The target is cytochrome c556 from Thiotrichaceae.

Target sequence: MKLSRILLTIALTSAVAFTATAHGDKKDKSPEGQAAKYRHNVFGMIGYHFGPMGDMIKGKSDYNKDTFSKNADALASLAVLAQNGFEVEGTVKGSRAKKKIWEEKDKFDAGIKMFADNTAALATQAKSGDMAAIKPAFLKVADDCKQCHKSYRAKKK

Starting binder: MSLADYLKKNKLSVIYKDENGKIKLGDFDDDDDPDDDEELSDAEAKEFLKEFMPELLKKWEALQ

Modelled complex:
């Protein structure tokens, strides 16, 4: 009986099992846990779209009007959706959201609305392709990101 | 009013006055580590503002 090929297959499945258990076992089904997962996912997508726009603005990559505008449109939609992630009061272990968000919720809501408004304005300017208009609009969004993170996001461990 | 004081008055976070009175420029990434922020001279800060916040720079120049 030849088991040599079977042993090789078993070794490959061991590597996959390791990655599957890394920290993906969540299942915090509480409203707070699901809201924290929603925030993690929506801000991850925001970063995915914002990063390439920043690279083009800084000259790290070549500017492309259509690519920039597609990212700006996605960012504006995601900024609106991000507001939903804070409707459930409270945070959970592993979330970087500070309790201060809900201690001063009216101020927080005004700030995240301003972020949504500024991303919408950036998406509008992006359609023009006019860098003299795009750069100031982009900076307002970047400044919103840093202000919100400074006030409401815990530092990385 | 110095440019650094003017940036602080306007409560900017991408380009700002640090605790030592120096003008700092953050990057546009998610990392938010202020230790990585670049120090700018007044001349470099003016060039950044001319490009990204020309109305703010114009207002500051009118006060001089």

Every structure and binding outcome described here is computed, and none has been measured.

## Step 1: Binder positions 27 and 29

Our template, the best design so far, is the starting binder. Is its D27->S, D29->E variant predicted to hold the target more tightly?

Result: Seemingly not; its grip stays similar. Loop residue 27 hydrogen-bonds to target K146 through its backbone, which serine does as well as aspartate. D29 only grazes K146, while the longer E29 forms a salt bridge with target K60. Meanwhile, binder D32 stops packing against target H149. The template stays.

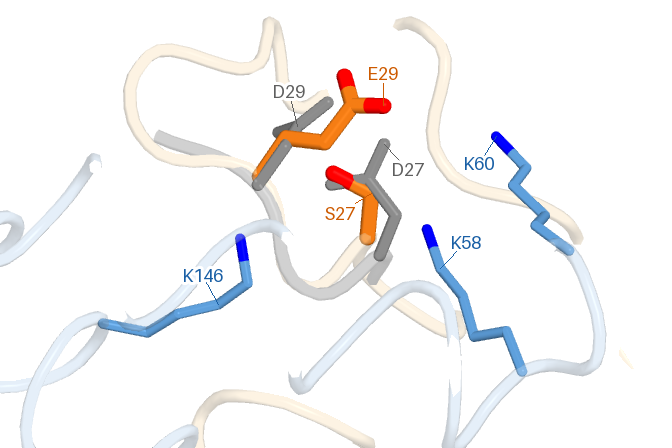
D27->S and D29->E with target K58, K60 and K146; old side chains are gray, new ones orange and target residues blue. Only one of the repeated predictions is pictured each time, with dashes for its possible hydrogen bonds; the discussion ignores those that don't recur across predictions.

## Step 2: Binder positions 51 and 52

Do E51->W and F52->Y together bring a predicted gain in affinity?

Result: No, they sharply reduce it. In the template's second helix, E51 forms a salt bridge with target K135, and F52 rests against target I57, K135 and L139. The variant has no reliable bound structure. Losing the charge pair or adding bulk could be responsible, and we discard both mutations.

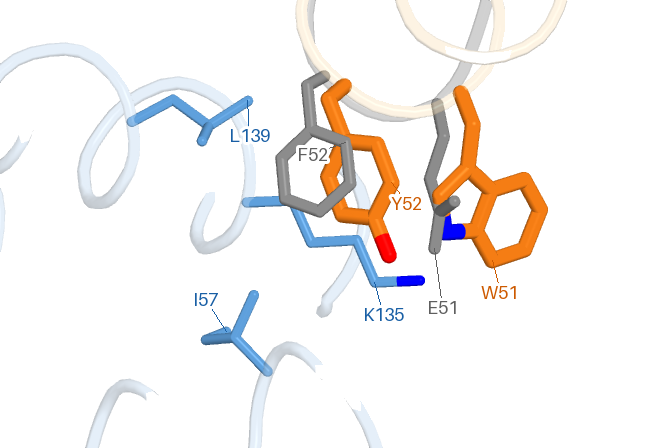
E51->W and F52->Y with target I57, K135 and L139.

## Step 3: Binder positions 14 and 28

Is predicted binding preserved, improved or reduced following V14->L and F28->W?

Result: Preserved. Loop residue F28 lies against target I57, K58, F138, L139 and A142, a mostly hydrophobic patch. Tryptophan keeps these partners and adds target I10, F50 and G54 as the binder shifts. L14 retains valine's contacts with target L139, D143 and K146 but loses A142. The patch apparently accepts a larger ring, but with no net gain we keep the template.

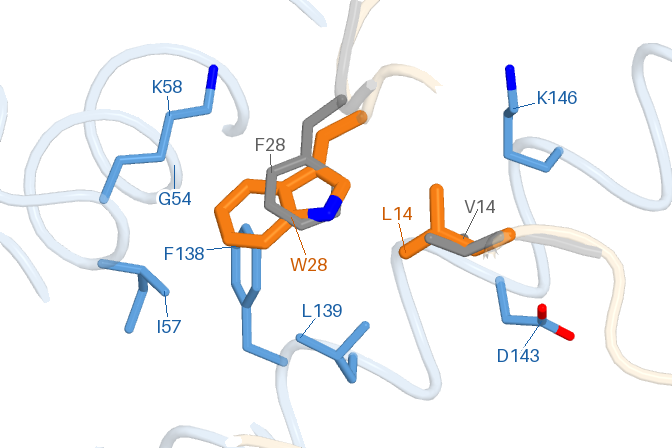
V14->L and F28->W, with the old binder laid onto the new pose, near target I57, F138, L139 and D143.

## Step 4: Binder positions 13 and 51

True or false: with S13->V and E51->N, the binder is predicted to bind less well than the template.

Result: True. Like serine, V13 packs against target K146 and Q147 and makes a backbone hydrogen bond to D143. Neutral N51, however, loses the salt bridge to target K135, and binder D32 loses its hold on target H149 and R153. The missing charge pairs plausibly explain the decline. Neither mutation is kept.

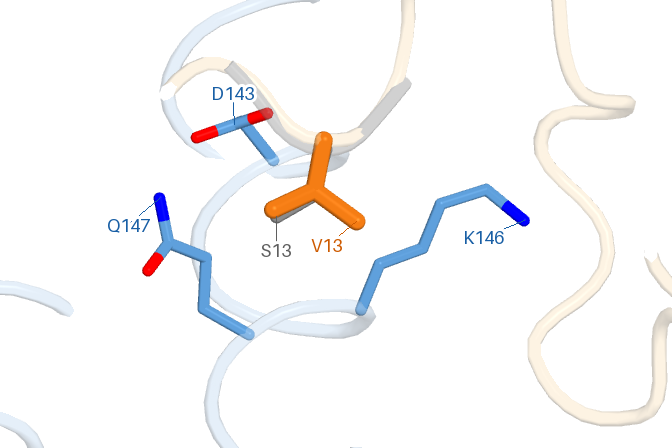
S13->V with target D143, K146 and Q147.

## Step 5: Binder positions 14 and 28

Is the V14->N, F28->L variant expected to grip the target more tightly?

Result: Seemingly not; its grip loosens greatly. N14 adds hydrogen bonds to target D143 and the backbone of A142. But L28 touches only target K58, giving up I57, F138, L139 and A142, and binder D27 moves its backbone bond from target K146 to K58. The new polar bonds probably cannot repay the lost hydrophobic packing. The template stands.

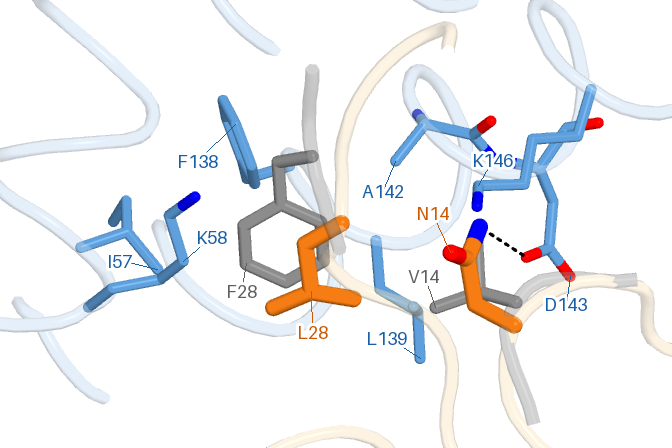
V14->N and F28->L with target I57, K58, F138, A142 and D143.

## Step 6: Binder positions 48 and 52

Is F48->W with F52->D an affinity-raising change in the model?

Result: No, computed affinity falls steeply. Both phenylalanines of the second helix pack against target L139, and F52 also covers I57 and K135. After the mutations, the binder cannot be placed with confidence. A carboxylate is costly to bury against hydrophobic side chains, although the bulkier W48 may contribute too. We drop both.

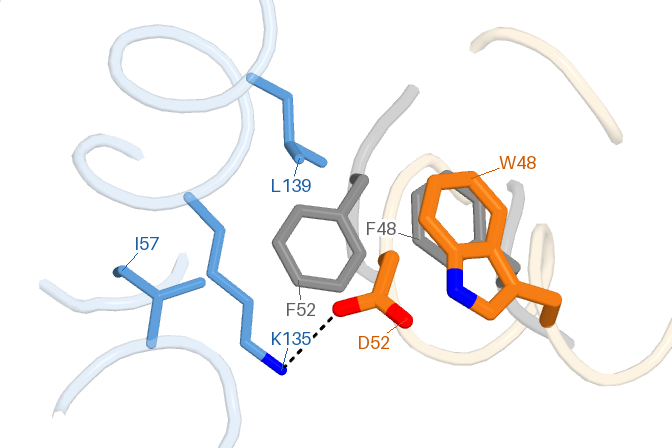
F48->W and F52->D with target I57, K135 and L139.

## Step 7: Binder positions 12 and 31

Do L12->N and D31->N preserve, improve or reduce modelled binding?

Result: They improve it. In the loop, L12 only brushes target D143, whereas N12 packs against it; a polar amide may suit this acidic neighbor better. D31 has no lasting target contact, and N31 just reaches K146. Elsewhere, binder D27 gains a salt bridge with target K58, while binder V14 loses its backbone bond to D143. We cannot divide the credit, and both mutations enter the template.

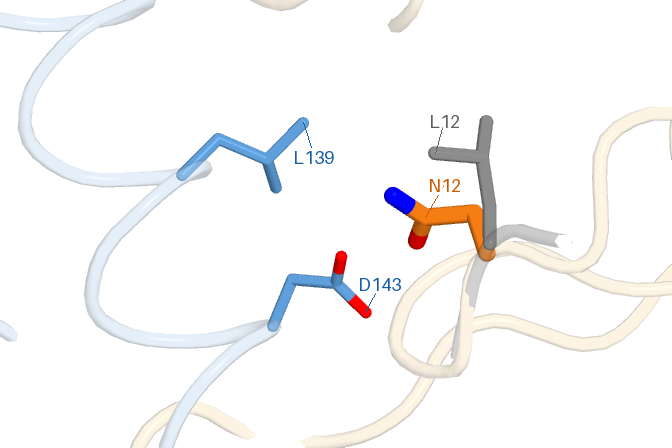
L12->N with target L139 and D143.

## Step 8: Binder positions 30 and 53

True or false: D30->S with M53->T leaves predicted binding weaker than the new template's.

Result: True, and by a wide margin. D30 forms a salt bridge with target R153, and M53, just past the second helix, leans on target L139. The variant yields no trustworthy complex. Serine lacks the charge and threonine lacks methionine's nonpolar reach, so either loss could matter. Both are set aside.

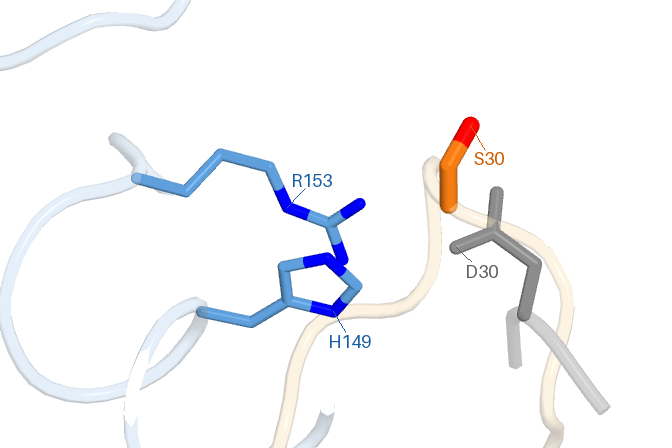
D30->S with target H149 and R153.

## Step 9: Binder positions 48 and 51

Does the F48->L, E51->D variant hold on more firmly in the prediction?

Result: Seemingly not; its hold is much weaker. The template sets F48 against target L139 and E51 against target K135, but the variant finds no dependable binding position. Leucine is still hydrophobic and aspartate still acidic, yet both are smaller, which suggests that reach matters along this helix. The template is unchanged.

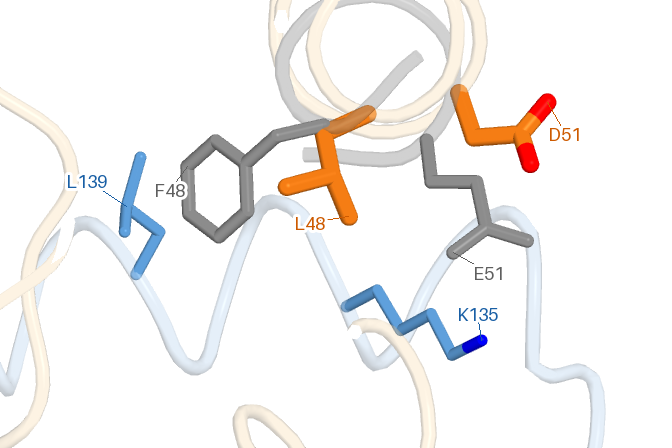
F48->L and E51->D, laid onto the template's pose, with target K135 and L139.

## Step 10: Binder positions 27 and 28

Are D27->A and F28->I predicted to raise affinity?

Result: No, they lower it drastically. D27 now pairs with target K58, and F28 covers target G54, I57, K58, F138 and A142. No convincing complex emerges for the variant. Alanine cannot make the salt bridge, and isoleucine, like leucine in step 5, probably cannot cover the patch as a ring does. Neither goes forward.

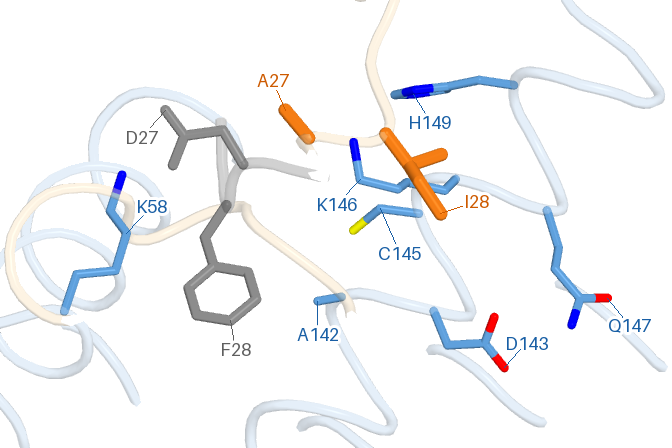
D27->A and F28->I, laid onto the template's pose, with target residues including K58, A142 and K146.

## Step 11: Binder positions 7 and 26

Following L7->I and G26->S, is computed binding preserved, improved or reduced?

Result: Improved. Position 7, in the first helix, makes no steady target contact before or after. G26 scarcely meets target K146, while S26 packs against it. Binder D29 also gains a backbone hydrogen bond to that lysine, as binder V14 loses contact with it. Serine is less flexible than glycine and may steady the loop, though I7 could help indirectly. Both join the template.

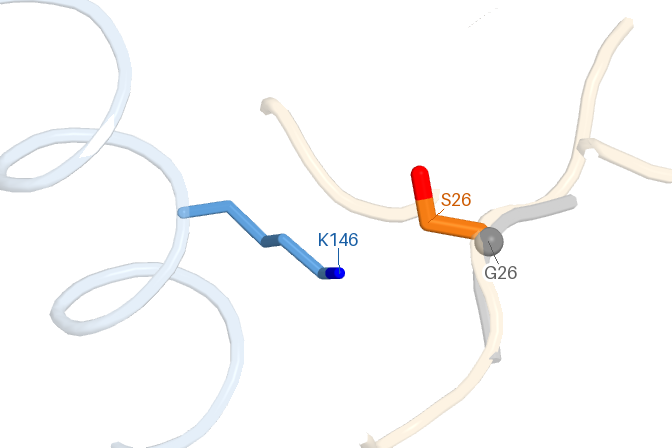
G26->S with target K146.

## Step 12: Binder positions 32 and 48

True or false: with D32->M and F48->Y, modelled binding falls below the template's.

Result: True, far below. D32 hydrogen-bonds to target H149 and forms a salt bridge with R153. M32 loses that bridge and packs against target F50, A142, C145 and K146, while Y48 hardly reaches target L139. The binder shifts, and its D27 and D29 lose their backbone bonds to K146. The new contacts seem a poor trade for this polar network, and we keep the template.

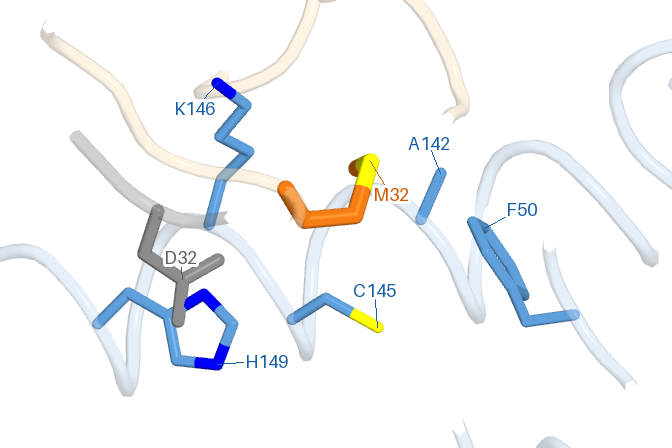
D32->M, with the old binder laid onto the new pose, near target F50, A142, C145, K146 and H149.

## Step 13: Binder positions 28 and 52

Should we expect the F28->Y, F52->K variant to cling more tightly?

Result: Seemingly not; its predicted grip is far looser. Both phenylalanines pack against target I57 and its mostly hydrophobic surroundings, and the variant has no credible bound arrangement. Y28 brings a hydroxyl to that surface, and K52 brings a positive charge near target K135. Either could be unfavorable, so tyrosine cannot be judged alone. We discard the pair.

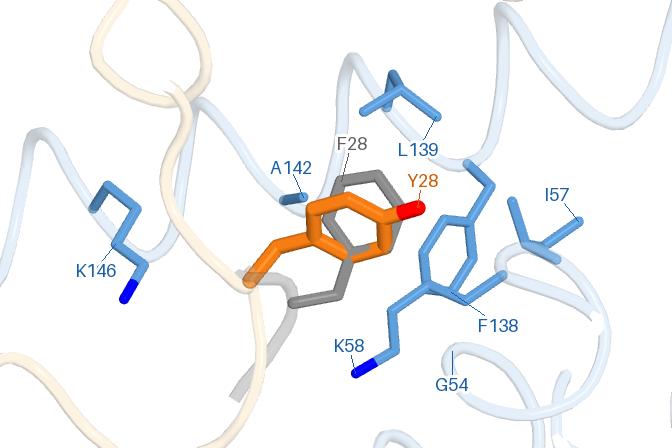
F28->Y with target residues including I57, K58, F138 and A142.

## Step 14: Binder positions 32 and 51

Does combining D32->Y with E51->W increase computed affinity?

Result: No, it reduces it greatly. The salt bridges to target R153 and K135 both disappear. In a shifted complex, Y32 packs against target K146 and keeps only a backbone bond to R153, while W51 lies against target M131 and K135 and hydrogen-bonds to the backbone of I57. Aromatic packing apparently does not make up for these charge pairs. The template stays.

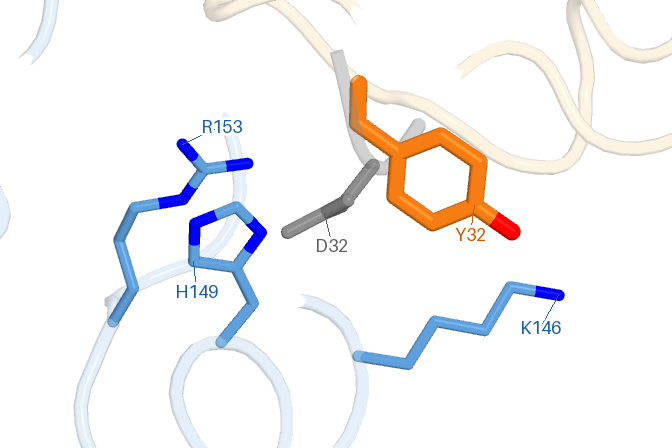
D32->Y, with the old binder laid onto the new pose, near target K146, H149 and R153.

## Step 15: Binder positions 12 and 52

Is binding expected to be preserved, improved or reduced by N12->L and F52->Y?

Result: Reduced. Restoring leucine at position 12 gives up the packing against target D143, consistent with asparagine having helped in step 7. Y52 keeps phenylalanine's partners, target I57, K135 and L139, and the binder even regains some contacts elsewhere. The contacts therefore explain the decline only partly, and the added hydroxyl may have a cost. We retain neither mutation.

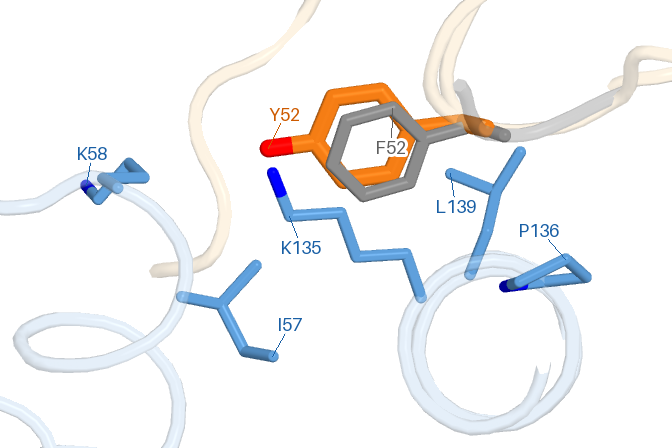
F52->Y with target residues including I57, K135 and L139.

## Step 16: Binder positions 26 and 32

True or false: with S26->E and D32->Q, the binder is predicted to bind less well than the template.

Result: True, much less well. In the template, S26 sits against target K146 and D32 engages target H149 and R153. The variant cannot be positioned reliably. Glutamine can hydrogen-bond but has no charge to pair with arginine, and glutamate may crowd the loop. Both are dropped.

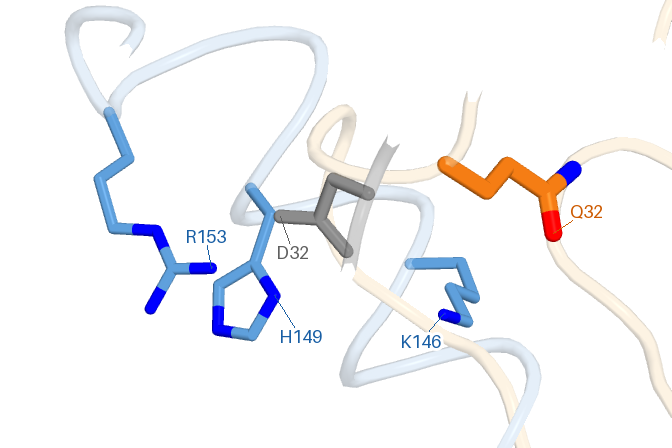
D32->Q, laid onto the template's pose, with target K146, H149 and R153.

## What this target wants

The best design carries L7->I, L12->N, G26->S and D31->N. It has a confidently modelled interface and is predicted to bind far better than the starting binder.

Final binder: MSLADYIKKNKNSVIYKDENGKIKLSDFDDNDDPDDDEELSDAEAKEFLKEFMPELLKKWEALQ

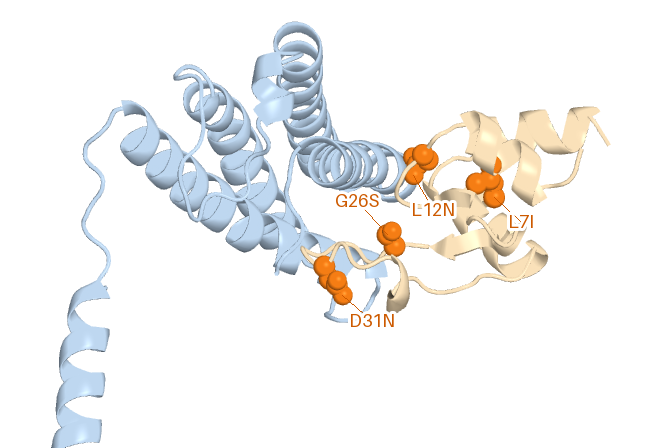
The whole final complex, with the target pale blue, the binder pale orange and side chains that differ from the start as orange spheres.

The predictions favor hydrophobic cover for the target surface around I57, F138, L139 and A142. Binder position 28 suits a large aromatic ring, phenylalanine or possibly tryptophan, supported by V14, F48, F52 and M53.

Around that patch, they favor acidic binder residues facing the target's basic ones: D27 with K58, E51 with K135, and D30 and D32 with R153. Small polar side chains suit the loops, with binder N12 beside target D143 and S26 beside K146. The backbone of binder S13 bonds to D143, and those of D27, D29 and N31 bond to K146.

Because the mutations come in pairs, these preferences remain inferences. They argue against aliphatic residues at binder position 28, charge at 52, replacing F48, shortening E51, or neutralizing D30, D32 or E51, even where the replacement makes new contacts.